Substitutions in a minibinder against a Massilia immunity protein

The starting design was a 66-residue minibinder with no reliably predicted position on its target, a Rap1a/Tai family immunity protein from Massilia. Every structure and binding outcome described here was computed rather than measured.

Target sequence: MNNLAALVALMLPLLSHAAPVPQLAGDELVLKYFGDPLTREGMPKGRAFVDRETARAYMDGIIDLTEGRSWCDPRNAPTHEIHTDVVHAIATLSAERRKSNAAVLVEQALVVRYPCKITKGNR

Starting design: MEKRLRYEVSIAHSDKERLESFADFVIRYGIRRYKEKGLDNIEVKKEIYFNEKTGEYEAFIRFYVD

Folding the sequences together gives this model.
């Protein structure tokens, strides 16, 4: 009883997902990377630095998971260019699409920008 | 009533076209954010140069807002 009840209790919160930790949206990633113009003048420079480094680390985690699986970097591009390319791709999406999970959008941008194969038959 | 520098950002990229597209997005984003707060007197300065030491284009974007 206690072991089965404990397993069911542990699974119930996962199945409901009513109030899990909020996921980062693409808009929030872009905002962290560039900063918010409205708060920049009053925001300590250290916070702006932390936000941008947080955005970079977030993308690096996804890069580390997915490189060589869904996308490839045959040119060994500098990491900051990969970050800039990804954030730019997300920022140019429609407002509705930018509300999606940032991790999904980051990988989608990587797949488009850095495909593993570019061969198109007789091209 | 003079505009003051309220926001600046810099970006770098080896591809000039991508850098310029990114800079244009930042400009549109910043202008929209200020107008949402009723700050309509906005001047934006964008400077782009090539850094021969890094082989990259660099853009500096400055917002002067009343």
């Amino acid at each position: 009883m206690n072991n089965l009840a404990a397993l069911v209790a542990l699974m119930l919160p996962l199945l409901s997902h009513a109030a899990p930790v909020p996921q980062l949206a693409g808009d929030e990633l872009v905002l962290k990377y560039f900063g918010d113009p409205l708060t920049r003048e009053g925001m300590p420079k250290g916070r702006a630095f932390v936000d941008r480094e947080t955005a970079r680390a977030y993308m690096d985690g996804i890069i580390d998971l997915t490189e060589g699986r869904s996308w490839c970097d045959p040119r060994n591009a500098p990491t900051h260019e990969i970050h800039t390319d990804v954030v730019h791709a997300i920022a140019t999406l429609s407002a509705e699409r930018r509300k999606s999970n940032a991790a999904v959008l980051v990988e989608q941008a990587l797949v488009v920008r850095y495909p593993c194969k570019i061969t198109k038959g007789n091209r | 009533m003079e505009k003051r520098l309220r926001y600046e950002v810099s970006i770098a990229h080896s591809d000039k076209e991508r850098l310029e597209s990114f800079a244009d997005f930042v400009i549109r984003y910043g202008i929209r954010r200020y107008k949402e707060k009723g700050l309509d007197n906005i001047e934006v300065k964008k400077e782009i140069y090539f850094n021969e030491k890094t082989g990259e284009y660099e853009a500096f974007i400055r917002f002067y807002v009343d």

Each variant was made from the working design, the best so far, and compared with it. Substitutions and numbered positions always refer to the binder.

The first variant, R to Y at position 6 with R to Q at position 18, was a poorer predicted binder. These sites lay in the binder's first strand and its helix, respectively. Neither design could be placed reliably on the target, so contacts offered no explanation.

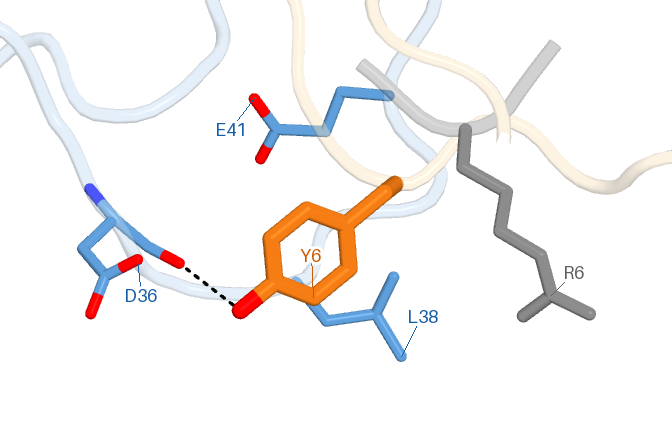
R to Y at position 6, with the old side chain gray, the new one orange and target residues D36, L38 and E41 blue. Each close-up shows one of several predicted models, with close polar atoms joined by dashes; the text counts only contacts that most of the models share.

Y to R at position 29 with Y to A at position 34, both in the helix, was predicted to be tolerated, with little change. The placement remained uncertain, and the starting design was retained.

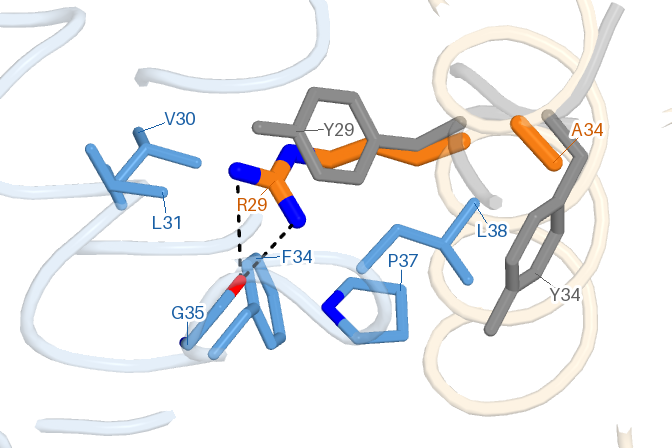
Y to R at position 29 and Y to A at position 34, with target residues including F34, P37 and L38.

Y to F at position 7, F to L at position 22 and Y to W at position 29 were together strongly favored by the calculation. The binder now had a well-defined placement. On its first strand, F7 lay against target F34 and the loop residues G35, D36 and P37. On its helix, L22 met target T84 and H88, while W29 rested on target V30, L31, F34 and P37. Covering this largely nonpolar surface plausibly anchored the binder, although no single substitution could be credited. All three entered the working design.

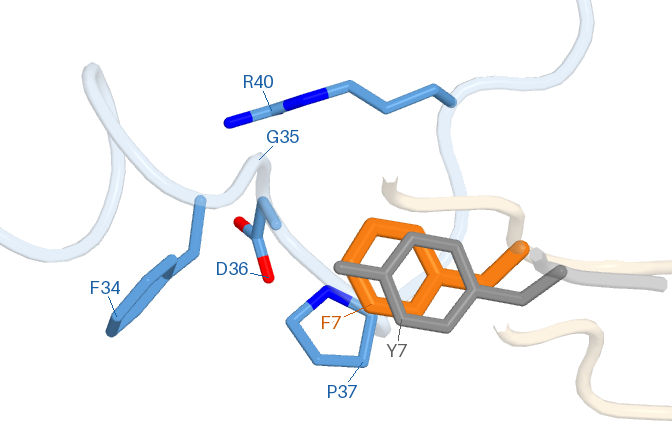
Y to F at position 7, with target F34, G35, D36, P37 and R40.

I to E at position 11, in the first strand, was predicted to be advantageous. Isoleucine had leaned on target F34. Glutamate instead formed a salt bridge with target R52 and hydrogen bonds to target Y33 and T84, also lying against that tyrosine. A carboxylate apparently suited this spot because a positive charge and hydroxyl groups were within reach. Binder R18 lost a hydrogen bond to target H88, among other shifts, but the substitution was kept.

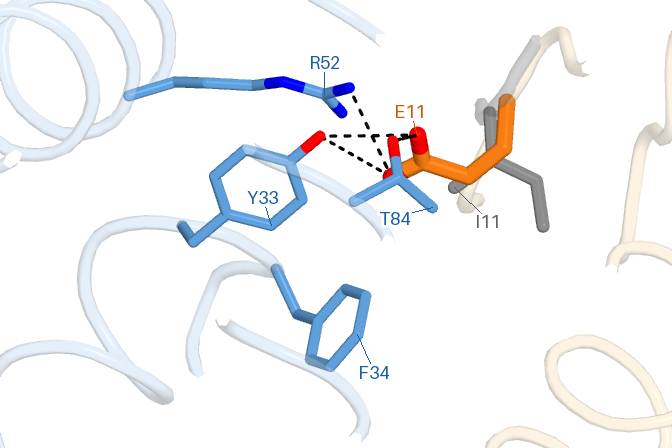
I to E at position 11, with target Y33, F34, R52 and T84.

R to E at position 4 with G to P at position 30 gave a much poorer predicted binder. On the first strand, arginine's salt bridge to target E41 disappeared, and glutamate found no lasting partner. Proline made fuller contact with target P37 than glycine had, but it tends to distort helices like the one it occupied. Either substitution could have been responsible.

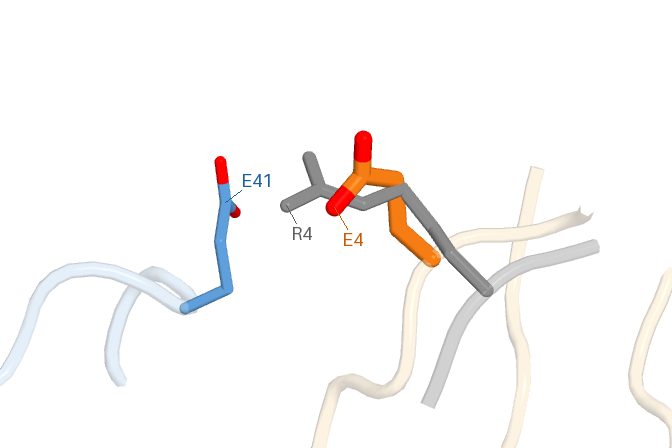
R to E at position 4, with target E41.

The calculation strongly disfavored Y to R at position 34. Both side chains hydrogen-bonded to the backbone of target P37, but only tyrosine also nestled against target P37 and L38. Since the hydrogen bond survived, the ring's nonpolar contact was probably what mattered.

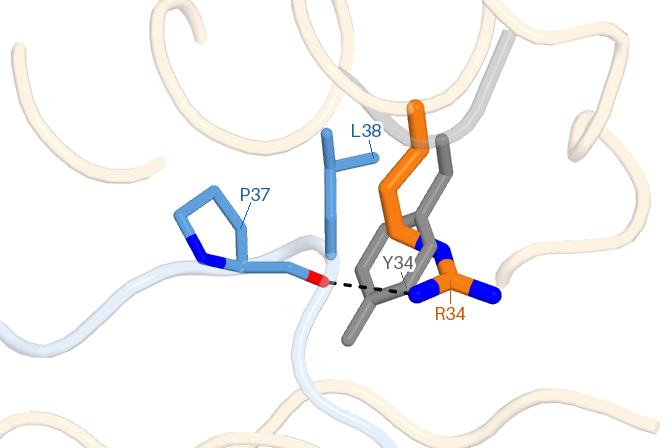
Y to R at position 34, with target P37 and L38.

The next variant combined E to S at position 11, R to K at position 18 and R to Q at position 33, and was a far poorer predicted binder. The short serine only grazed target T84, giving up glutamate's salt bridge and hydrogen bonds. Lysine preserved the salt bridge to target D85. Glutamine, in the helix, lost a salt bridge to target D36 but reached target L38. The loss at position 11 seemed the likeliest cause, though it was not isolated.

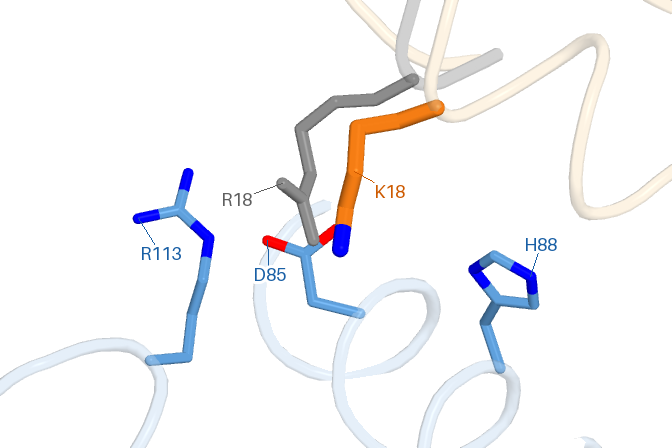
R to K at position 18, with target D85, H88 and R113.

E to Q at position 8 was predicted to be neutral and was not adopted. Neither side chain at this strand position engaged the target consistently, which probably explained why removing the charge mattered little.

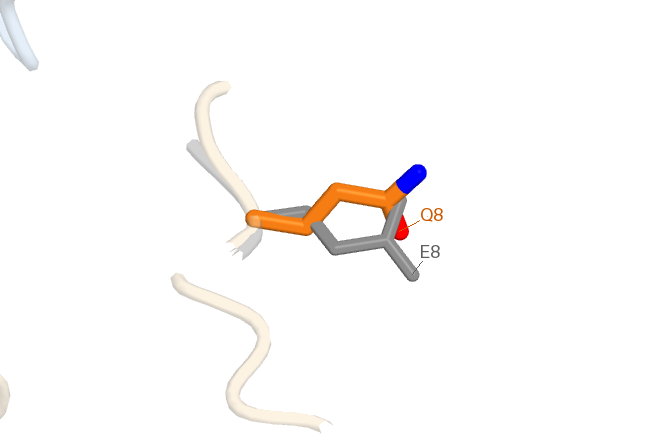
E to Q at position 8, with no target residue near enough to draw.

W to Y at position 29 was predicted to be severely damaging. Tryptophan in the working design touched target L31, F34 and P37. Tyrosine kept target P37, reached V30 and hydrogen-bonded to the backbone of G35, but lost L31 and F34. The new hydrogen bond apparently could not replace the broad nonpolar coverage of the larger ring system.

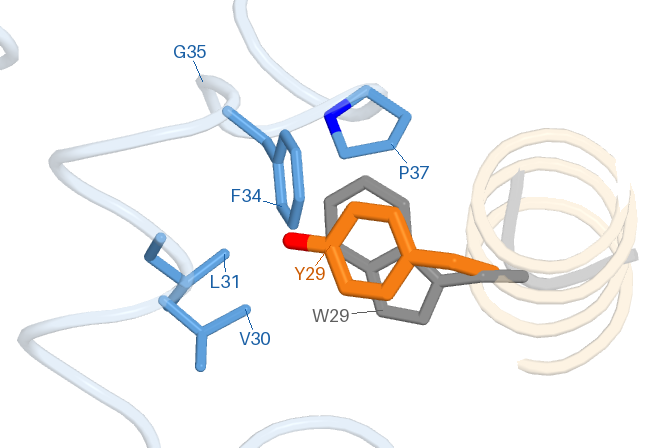
W to Y at position 29, with target V30, L31, F34, G35 and P37.

E to V at position 11 with R to L at position 33 was heavily disfavored. Valine touched target F34 in place of glutamate's polar partners, while leucine exchanged the salt bridge to target D36 for contact with target L38. Valine's resemblance to the earlier isoleucine cast suspicion on position 11, without clearing the leucine.

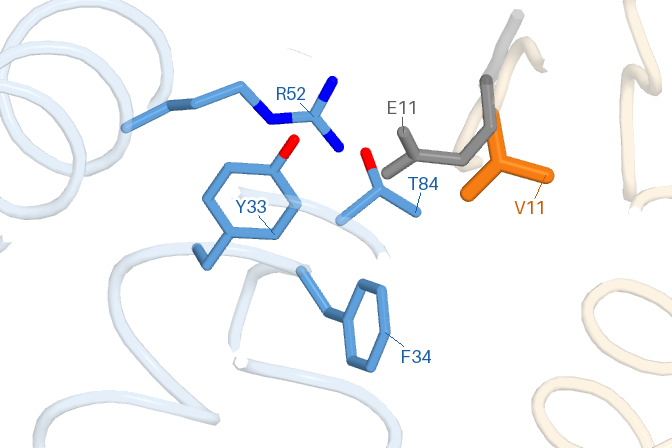
E to V at position 11, with target Y33, F34, R52 and T84.

E to Y at position 11 produced a much poorer predicted binder. Tyrosine also settled against target F34, abandoning target Y33, R52 and T84, and binder F7 lost its own contact with target F34. Made alone, this substitution suggested that bulk and a hydroxyl could not stand in for the carboxylate.

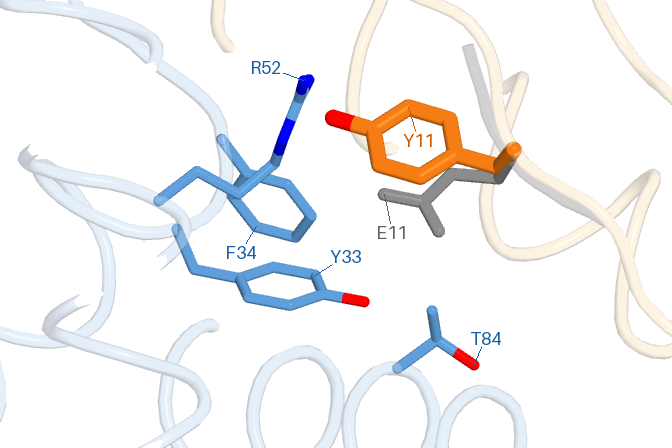
E to Y at position 11, with target Y33, F34, R52 and T84.

Together, A to V at position 12, L to I at position 22 and Y to L at position 34 were predicted to be highly damaging. Valine, on the first strand, pressed more closely against target H80. Isoleucine gained target T84 but lost target F34, and the new leucine lost both target L38 and the hydrogen bond to the target P37 backbone. This fitted a preference for tyrosine at position 34, though the effects could not be separated.

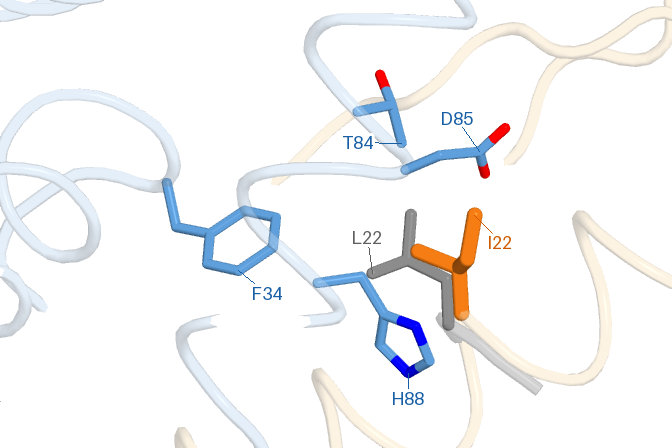
L to I at position 22, with target F34, T84, D85 and H88.

R to I at position 33 gave a better predicted binder and was carried forward. Arginine had formed a salt bridge with target D36 and touched target P37, whereas isoleucine lay against both P37 and L38. Nonpolar contact with this loop may have been worth more than the charge pair. Glutamine and leucine had reached the same residues, but alongside the loss of binder E11, which could have masked any benefit.

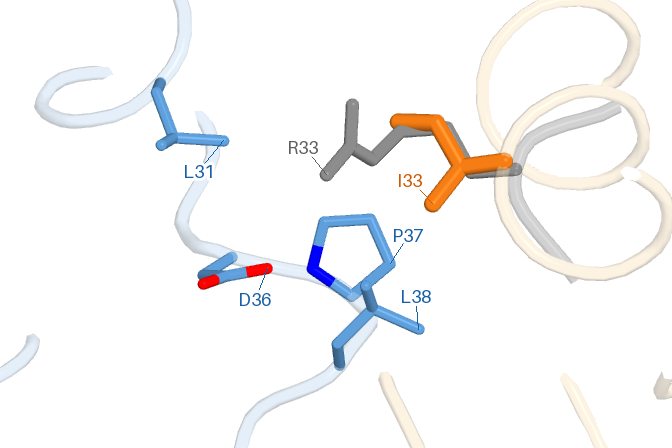
R to I at position 33, with target L31, D36, P37 and L38.

A variant with E to I at position 11, H to S at position 13 and W to Y at position 29 was strongly disfavored by the calculation. Isoleucine only brushed target F34 and R52. Serine, on the same strand, hydrogen-bonded to target E81 but lost histidine's bond to target D85, and tyrosine lost target L31. The substitutions at positions 11 and 29 echoed earlier comparisons, leaving serine's share unknown.

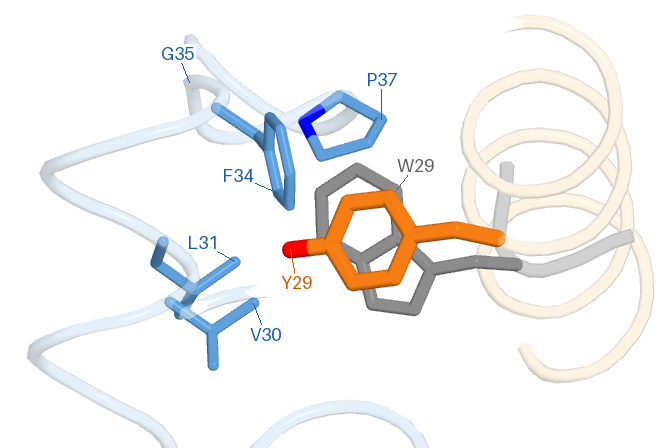
W to Y at position 29, with target V30, L31, F34, G35 and P37.

R to Y at position 6, R to Y at position 18 and K to V at position 37 were jointly predicted to be very damaging. Binder R6 had hydrogen-bonded to the backbone of target L38, binder R18 had paired with target D85, and binder K37, in the helix, had rested on target L38. The variant could no longer be placed reliably, so its new contacts and the responsible substitution were unclear.

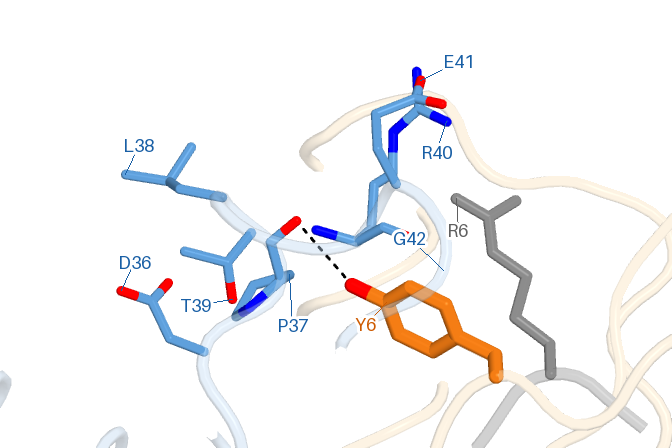
R to Y at position 6, with target residues including L38, R40 and E41.

H to Y at position 13 with I to V at position 27 was favored by the calculation, and both were kept. Tyrosine retained histidine's contacts with target E81 and D85, adding contact with target T84 and a hydrogen bond to the target D85 backbone. Position 27, in the helix, had no lasting target contact either way, making tyrosine the likelier but unproven contributor. Binder E11 lost its contacts with target Y33, and the backbone of binder S10 lost a hydrogen bond to target R52.

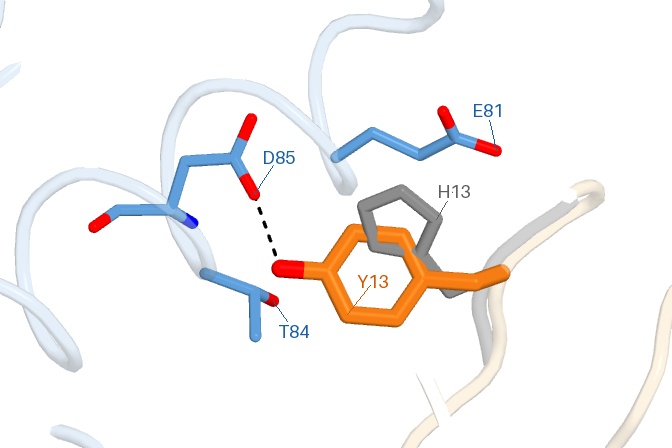
H to Y at position 13, with target E81, T84 and D85.

This last variant was the best overall, a far better predicted binder than the start, with a confidently modelled interface. It carried the new residues F7, E11, Y13, L22, V27, W29 and I33.

Final design: MEKRLRFEVSEAYSDKERLESLADFVVRWGIRIYKEKGLDNIEVKKEIYFNEKTGEYEAFIRFYVD

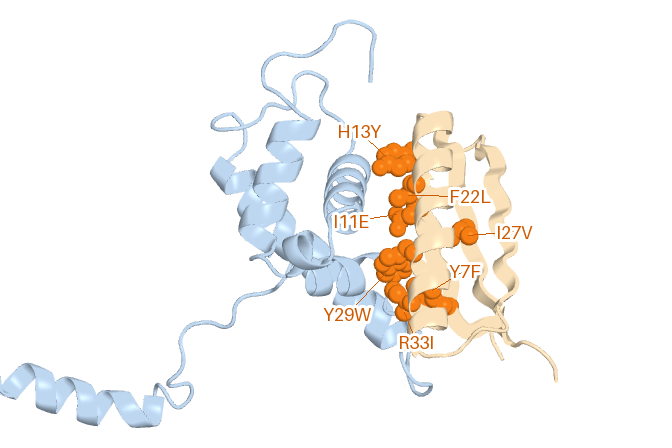
The final complex, with the target pale blue, the binder pale orange and side chains that differ from the start as orange spheres.

Against this target, the predictions favored nonpolar coverage of its V30, L31, F34, P37 and L38. The binder supplied this with a large tryptophan at position 29, aromatic rings at positions 7 and 34, and isoleucine at position 33, while its L22 and F25 extended the contact around target H88. On the polar part of the site, they favored glutamate at position 11 facing target R52 and T84, and probably tyrosine at position 13 facing target D85, with which binder R18 also paired. They argued against smaller replacements for the tryptophan, nonaromatic residues at position 34 and uncharged ones at position 11. Less certainly, because these were tested only in combination, they also disfavored proline in the helix and the removal of basic side chains at positions 4, 6, 18 and 37.